# A nanobody against a DUF86 domain-containing protein

How do you hold on to a surface that offers so much charge and so little grease? Our site, on a DUF86 domain-containing protein, has basic side chains on one side, acidic ones on the other, and a largely polar loop between them. Water already solvates such groups well, so a binder has to repay the cost of displacing it.

Here is the target: MLESNKQLTYSGDEVIEVLKEIEIILVSLHKIGSYYGTKIQEYGEEKYRHEYERETTRFIDEWGVTHKLANIRKILSGKFDNTLDVDNMDDLEKAMEGLENWSKPINKLER

And here is our starting nanobody: DVQLQASGGGSVQAGGSLRLSCVASQNIGSFKYVGWYRQVPGSQRERVALIDAAGINYAGSVEGRFTISRDNAKNSIYLQMNNLKPEDSAVYYCRAKNKKIYWGQGTQVTVSS

Here is the predicted structure of the unmutated complex.
């Protein structure tokens, strides 16, 4: 890791903007989970599972959760020195290289 | 293999504009990462602008002055460079990446004070 990337300085306003986006996502998902967790406990999973899934998906789509996460990523990554190492990768790129991400299902269609 | 051809470099006065183009030999939309990098003699390449699935990122030194874009129909990526400064003088390279990294040949940008 480059010496310039070992410590990064952010303004309080930048940190607050990040925290506000995180707050909206985190608290909303927790409220959805708590509400439907109670409903499922009281009335059974079959009655409320689909609504829980629908409202979770609706929140993600309609509240722009992906856009909010992209904005958080933009703010946090913006202070990094982007100089490439001898392997043609910068410090952030190296850090992210081994992360697993969701992939579309394959096995469901073979049966 | 993928081939990338960069063009649009040149000499301009400080405050001027240039538009770089990079044409790919294959579907540019198939790459996780496409971007522009620059190199000053005696230094390593640095990232200037990047497009990935999560959005667009700019180096802090070019934010607000440079705009990266992609046209999948033309297999091209572009870099619009406005309000150019002498510090922006470099060889600019386009890059496309999945697991493997592919580089363009570079195009020289020279900004006079």
């Amino acid at each position: 890791m480059l010496e310039s990337n070992k410590q990064l300085t952010y303004s309080g306003d930048e940190v607050i903007e990040v925290l506000k986006e995180i707050e909206i996502i985190l608290v909303s998902l927790h409220k959805i989970g708590s509400y439907y967790g109670t409903k499922i406990q009281e009335y059974g999973e079959e009655k409320y599972r689909h609504e829980y899934e629908r409202e979770t998906t609706r929140f993600i789509d309609e509240w722009g959760v992906t856009h909010k996460l992209a904005n958080i990523r933009k703010i946090l990554s913006g202070k990094f020195d982007n100089t490439l190492d001898v392997d043609n990768m910068d410090d952030l790129e190296k850090a992210m290289e081994g992360l697993e991400n969701w992939s579309k299902p394959i096995n469901k269609l073979e049966r | 293999d993928v081939q990338l051809q960069a063009s649009g470099g040149g000499s301009v006065q400080a405050g001027g504009s240039l538009r770089l183009s990079c044409v790919a030999s294959q579907n540019i939309g198939s790459f996780k990462y496409v971007g522009w990098y620059r190199q000053v003699p005696g230094s390593q390449r640095e990232r200037v602008a990047l497009i990935d699935a999560a959005g667009i990122n700019y180096a802090g030194s070019v934010e607000g002055r440079f705009t990266i874009s992609r046209d999948n129909a033309k297999n091209s990526i572009y870099l619009q460079m406005n309000n150019l400064k002498p510090e922006d003088s470099a060889v600019y390279y386009c890059r496309a990446k999945n697991k493997k990294i592919y580089w363009g040949q570079g195009t020289q940008v020279t900004v006079s004070s």

Numbering runs sequentially along each chain, with no antibody scheme. Every structure and outcome I describe is a computed prediction, and none is a laboratory measurement.

At the start, the nanobody's framework holds the target's loop. Binder Tyr37, Arg45 and Trp103 gather around target Leu84, Gln44 rests on Thr83, and Arg47 engages Asn82 and Asp90. On the basic side, binder Asp52 and Glu63 pair with target Arg73 and Lys74. On the acidic side, binder Arg95 and Lys97 pair with target Glu93, and Lys97 also reaches Glu97.

Each mutant carries one swap in the binder and is compared with the working design, the best we have at that moment.

## CDR2 and the edge of CDR3

In terms of binding the target, Asn57Met presumably makes the binder superior to the starting design. In CDR2, the asparagine only grazes target Ser77, whereas methionine lies against target Arg73. Arginine has a hydrocarbon stem beneath its charge, and a flexible, nonpolar side chain plausibly suits that surface. Met57 enters the working design.

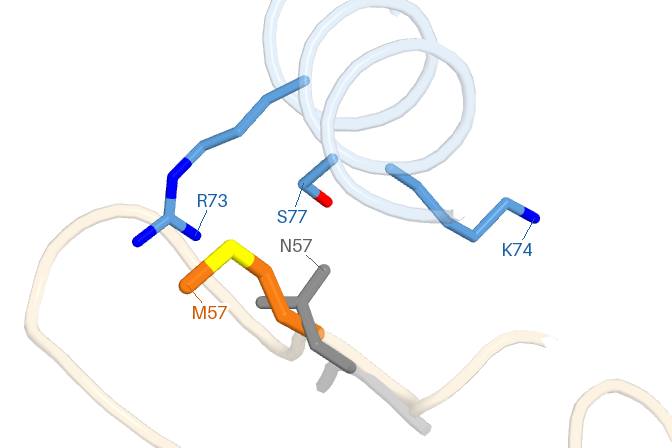
Asn57Met beside target Arg73, Lys74 and Ser77, with the old side chain gray, the new one orange and target residues blue. The close-ups each come from a single predicted structure, whose polar contacts are dashed; some don't hold up in repeat predictions, and the text doesn't count them.

Now we make Asp52Leu, also in CDR2, and the predicted outcome for binding is no change. The salt bridge to target Arg73 disappears, and leucine finds no lasting partner. Binder Ala54 leaves Arg73 and Lys97 leaves Glu93, while binder Arg47, Leu50 and Glu63 gain packing on target Asp90, Glu93 and Lys74, respectively. The gains may offset the losses. We keep Asp52.

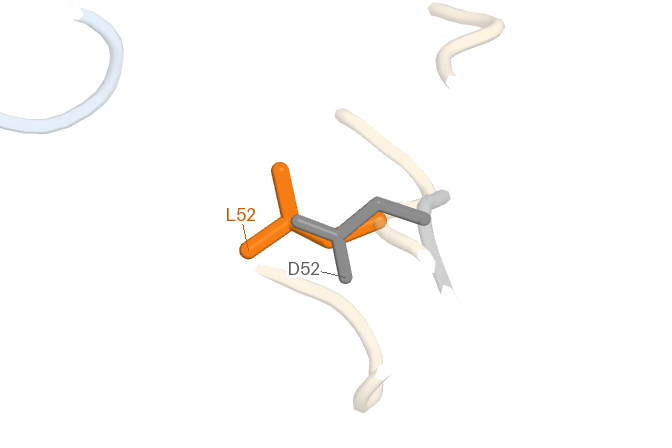
Asp52Leu, with the old binder laid onto the new pose and no target residue near enough to draw.

With Ile101Lys, the modelled interaction is undisturbed. This CDR3 isoleucine rests on target Asn88, and lysine does the same while also reaching Met89. Its long stem can apparently stand in for isoleucine, but the added contact earns nothing, so Ile101 stays.

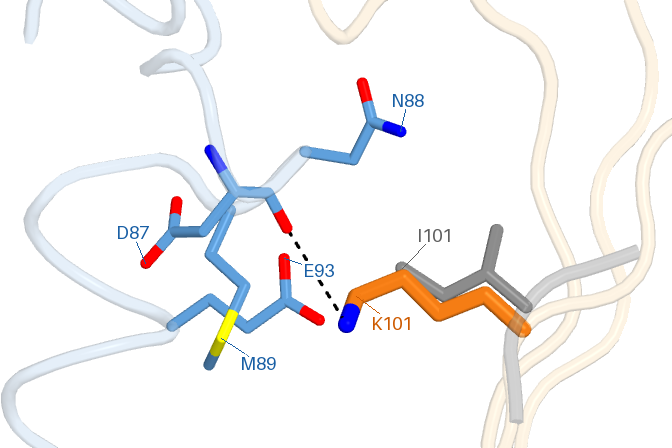
Ile101Lys with target Asp87, Asn88, Met89 and Glu93.

## CDR2 against the helical face

If we make Ala54Val, binding to the target is likely to be better. Alanine sits against target Arg73, while valine settles on Thr66 instead. Its short branches may fit well against threonine's methyl group. We carry Val54 forward alongside Met57.

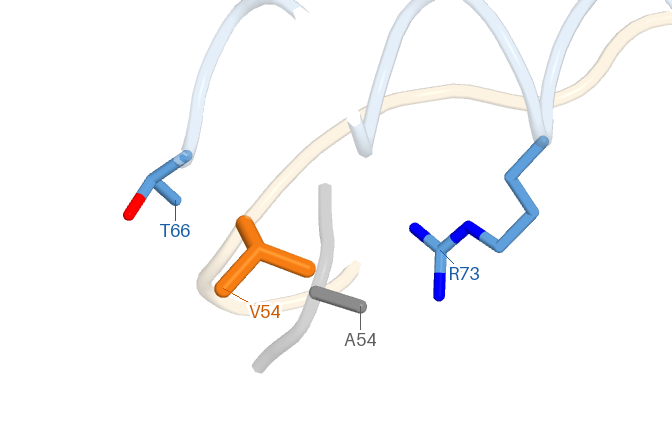
Ala54Val with target Thr66 and Arg73.

The predicted consequence of Val54Gln is greatly weakened binding. Glutamine gives up Thr66 and merely brushes target Ala70 and Arg73, and binder Lys97 stops packing against Glu93. A longer, polar side chain seems a poor substitute for valine's compact fit, so valine remains.

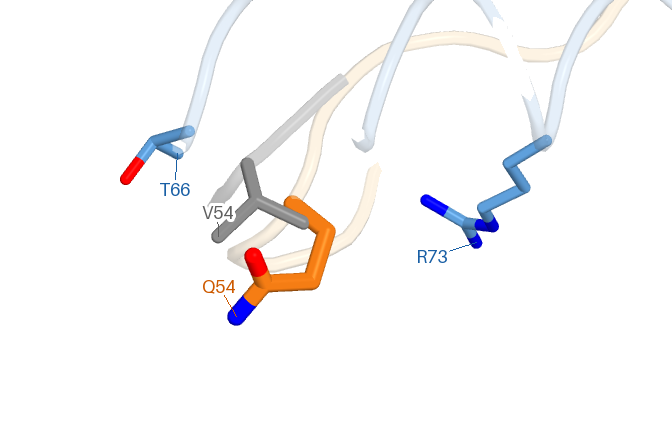
Val54Gln with target Thr66 and Arg73.

For Gly55Arg, the computed verdict is a major setback. Glycine lies just within reach of target Ala70 and Arg73. With arginine there is no reliable pose, so we cannot say which contacts change. Crowding, or the loss of glycine's backbone freedom, could be responsible. Gly55 stays.

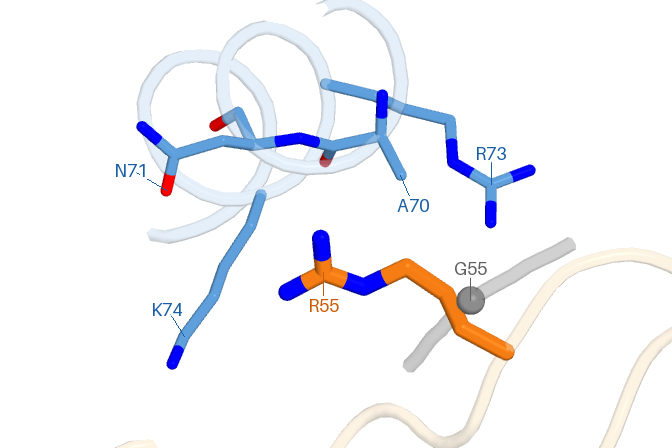
Gly55Arg with target Ala70, Asn71, Arg73 and Lys74.

As for binding, Gly55Glu presumably leaves the binder far inferior to the working design. Glutamate makes firmer contact with target Ala70 than glycine does, but distant salt bridges go: binder Arg47 with Asp90, and binder Lys97 with Glu93. Since both charges fare badly here, I suspect the trouble is having a side chain at all. We again keep glycine.

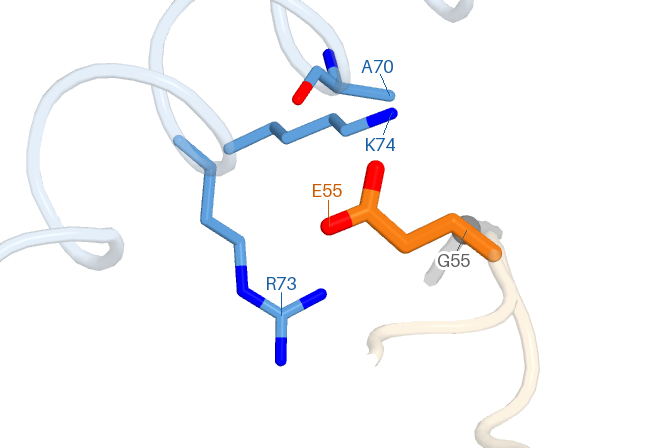
Gly55Glu with target Ala70, Arg73 and Lys74.

Our next change is Tyr58Arg, and the predicted outcome is a steep decline. Tyrosine lightly touches target Lys74 and Gly78. Arginine brings a positive charge close to that lysine, and the bridge from binder Lys97 to Glu93 is lost as well. Repulsion is a reasonable explanation, and we retain Tyr58.

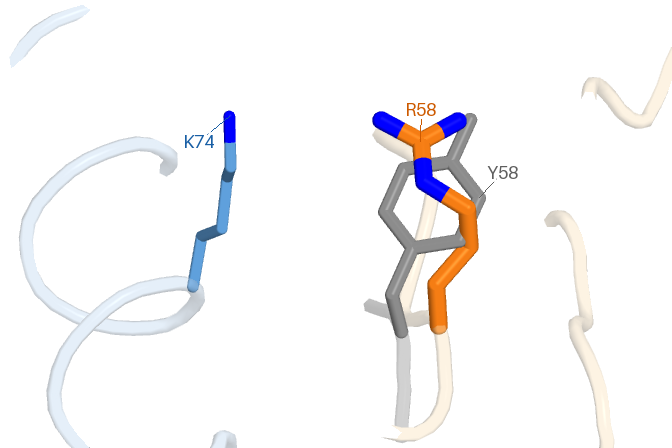
Tyr58Arg with target Lys74.

## The acidic and basic flanks

Due to Arg95Thr, the modelled interaction is badly undermined. This CDR3 arginine hydrogen-bonds to the backbone of target Asn88 and forms a salt bridge with Glu93. The mutant has no trustworthy pose, but threonine lacks both the reach and the charge for that job, which probably accounts for the result. Arg95 stays.

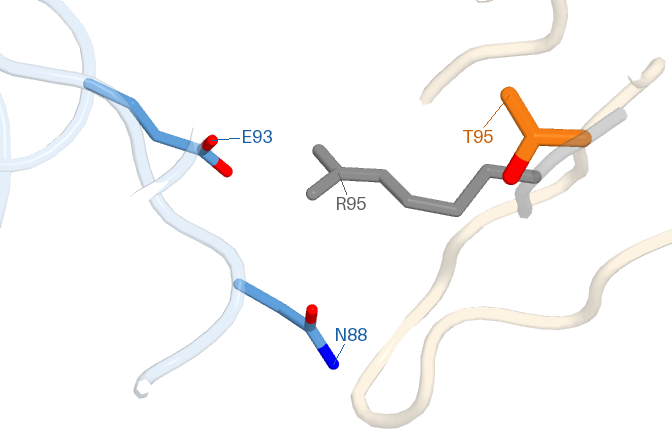
Arg95Thr with target Asn88 and Glu93.

If Ile56Arg is made in CDR2, binding is likely to be comparable. Isoleucine skims target Arg73 and Lys74, and arginine skims only Lys74. Binder Glu63 loses its salt bridge to that lysine at no evident cost. Perhaps this position is exposed enough to keep the new charge in water. The working design is unchanged.

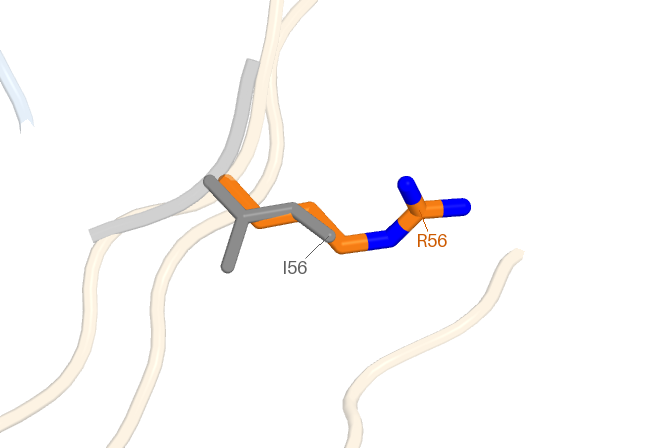
Ile56Arg, with no target residue close enough to be shown.

The expected consequence of Ala59Val is much weaker binding. This CDR2 alanine makes glancing contact with target Gly78 and Asn82, and valine only with Asn82. Across the interface, binder Lys97 loses both its packing and its bridge with Glu93. Extra bulk may shift the binder, though the local contacts say little. We keep alanine.

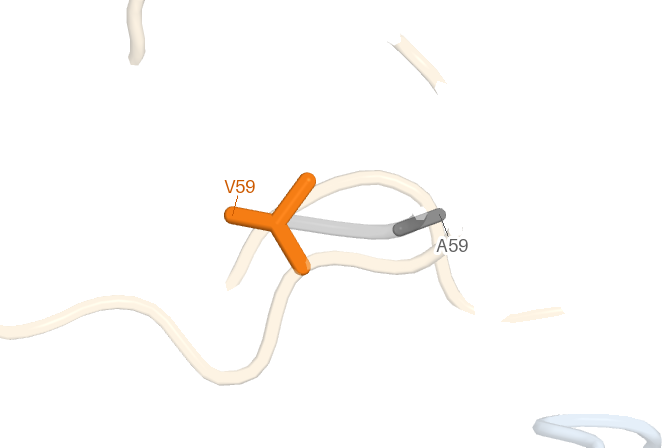
Ala59Val, with the old binder superimposed on the new pose and no target residue within drawing range.

In summary, Gly55Asn is a large predicted setback. Where glycine hardly touches, asparagine hydrogen-bonds to target Arg73 and the backbone of Ala70, and binder Val54 gains packing on Arg73. But look at the framework: Arg45 loses its backbone hydrogen bond and packing with target Leu84, and Arg47 loses its backbone bond to Asn82. Making room for a side chain seems to cost the grip on the loop. Glycine stays.

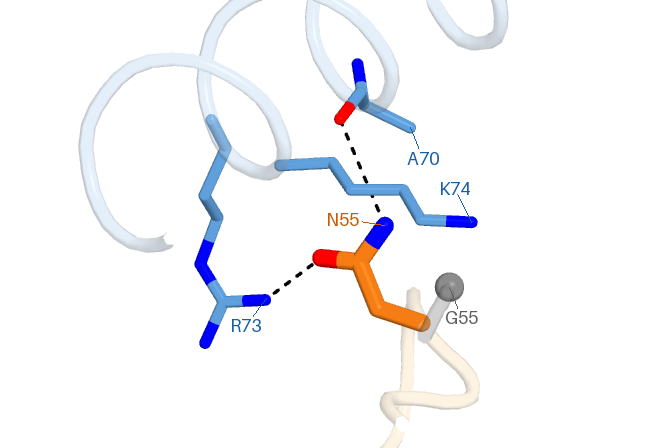
Gly55Asn with target Ala70, Arg73 and Lys74.

For binding, Lys97Glu presumably puts the binder on par with the working design. Lysine's salt bridges to target Glu93 and Glu97 give way to a negative charge near Glu93, and binder Ile101 and Trp103 come off target Asn88. The contacts do not explain this tolerance. It does warn us against blaming the earlier declines on lost Lys97 contacts alone. We keep the lysine.

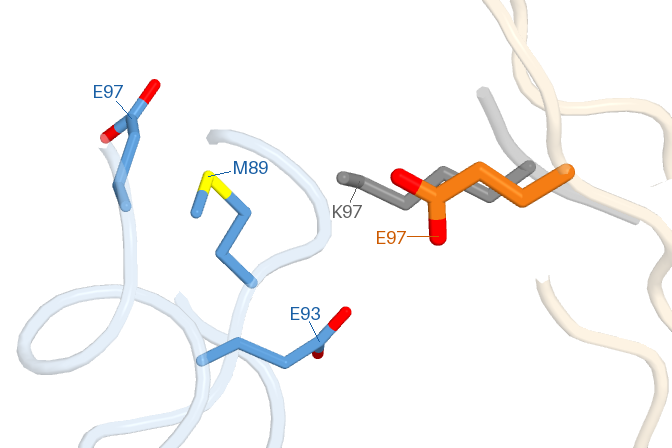
Binder Lys97Glu with target Met89, Glu93 and Glu97.

## CDR2 positions 56 and 54

We turn to Ile56Thr, and the predicted outcome for binding is an improvement. Both side chains only just reach target Arg73 and Lys74, so direct contacts offer no explanation. A smaller, polar residue may simply sit more comfortably beside this charged surface. Thr56 joins Val54 and Met57 in the working design.

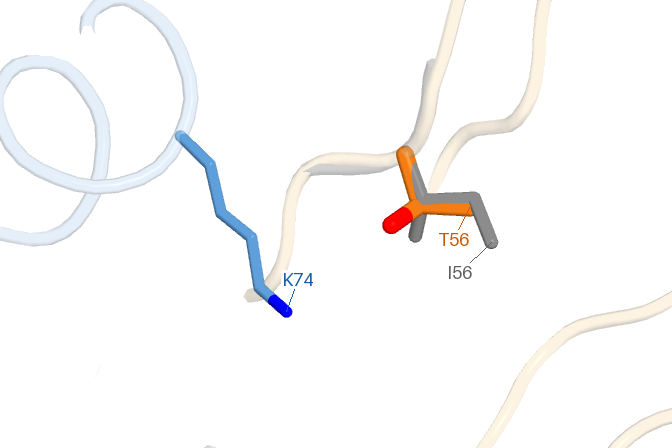
Ile56Thr with target Lys74.

Owing to Val54Ile, the computed interaction is severely undermined. Isoleucine packs against target Arg73 in place of Thr66. Contacts that the working design now makes further along are lost too: binder Met57 on Ser77, Tyr58 on Lys74, and the backbone hydrogen bond from Gly60 to Gly78. One extra carbon appears enough to unseat this stretch, so being nonpolar is not sufficient. Val54 remains.

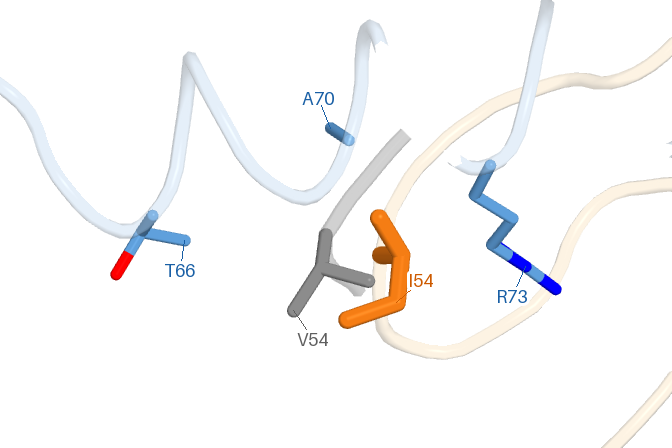
Val54Ile with target Thr66, Ala70 and Arg73.

## The CDR3 and CDR1 loops

If we introduce Lys100Glu in CDR3, binding is likely to be much the same. Neither residue has a stable contact with the target, which is probably why reversing the charge matters so little. Lys100 is retained.

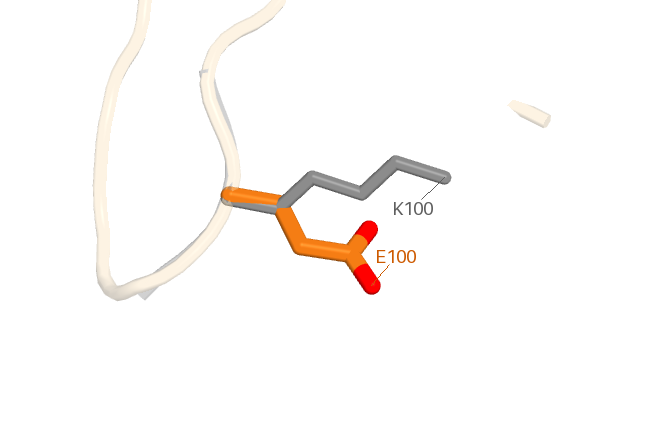
Lys100Glu, with no target residue near enough to draw.

The predicted consequence of Asn98Asp is preserved binding. This CDR3 position has no regular partner before or after, so the new negative charge presumably faces water. We stay with asparagine.

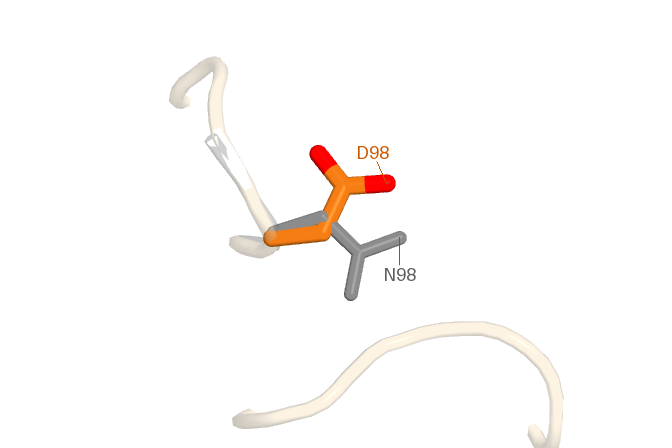
Asn98Asp, with no target residue within drawing range.

Lys99Ser comes out as a neutral change in the prediction. Neither the long, charged lysine nor the short serine holds on to the target from this part of CDR3, and we leave Lys99 in place.

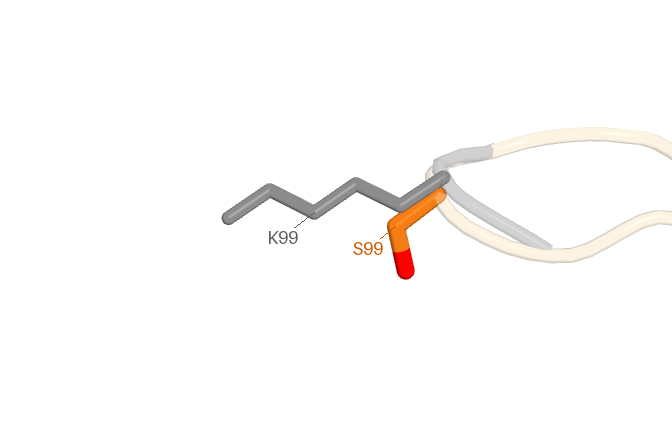
Lys99Ser, with no target residue close enough to appear.

In terms of binding, Gly29Leu presumably leaves the binder level with the working design. In CDR1, glycine makes no persistent contact with the target, and leucine finds none either. The added nonpolar surface seems to have nothing to rest on, so Gly29 stays.

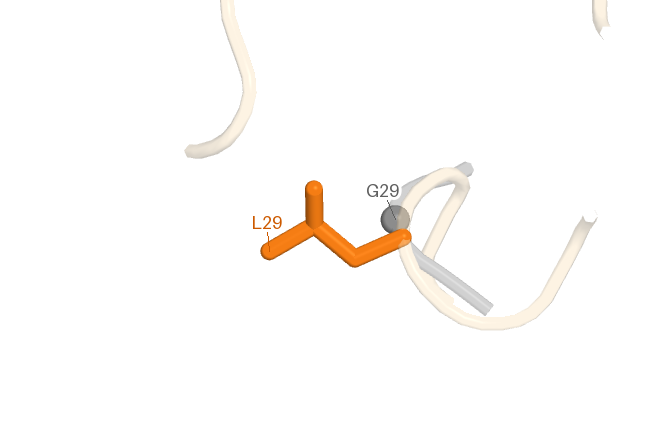
Gly29Leu, with no target residue nearby to show.

## What this target wants

The best design overall is Ala54Val/Ile56Thr/Asn57Met. It has a confidently modelled interface and is predicted to bind far better than our starting nanobody.

Here is its sequence: DVQLQASGGGSVQAGGSLRLSCVASQNIGSFKYVGWYRQVPGSQRERVALIDAVGTMYAGSVEGRFTISRDNAKNSIYLQMNNLKPEDSAVYYCRAKNKKIYWGQGTQVTVSS

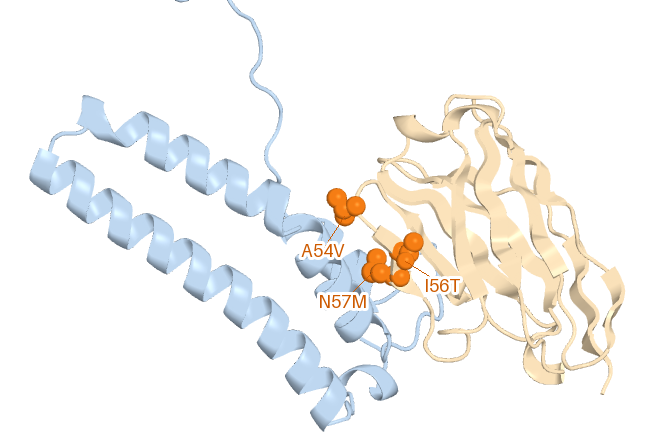
The whole final complex, with the target pale blue, the binder pale orange and the side chains that differ from the start as orange spheres.

The predictions favor a framework that stays seated on the target's loop. Binder Tyr37, Arg45 and Trp103 surround target Leu84, with backbone hydrogen bonds from Arg45 to Leu84 and from Arg47 to Asn82. These residues are never swapped, so their importance is inferred from the structures. In CDR3, the predictions favor the long, positive Arg95, linking target Asn88 and Glu93.

Against the helical face, they favor carefully sized CDR2 side chains: compact Val54 on target Thr66, small, polar Thr56, flexible Met57 over Arg73 and Ser77, and aromatic Tyr58 against Lys74. Salt bridges are not all equal, since those of binder Asp52, Glu63 and Lys97 can each be lost without a predicted penalty. The swaps tried at binder positions 29 and 98 to 100 make little difference, as does lysine at 101.

Finally, the predictions argue against shortening Arg95, going larger than valine at 54, adding a side chain at Gly55, enlarging Ala59, or placing a positive charge at 58 beside target Lys74. They favor a new contact when it fits without disturbing the rest of the interface.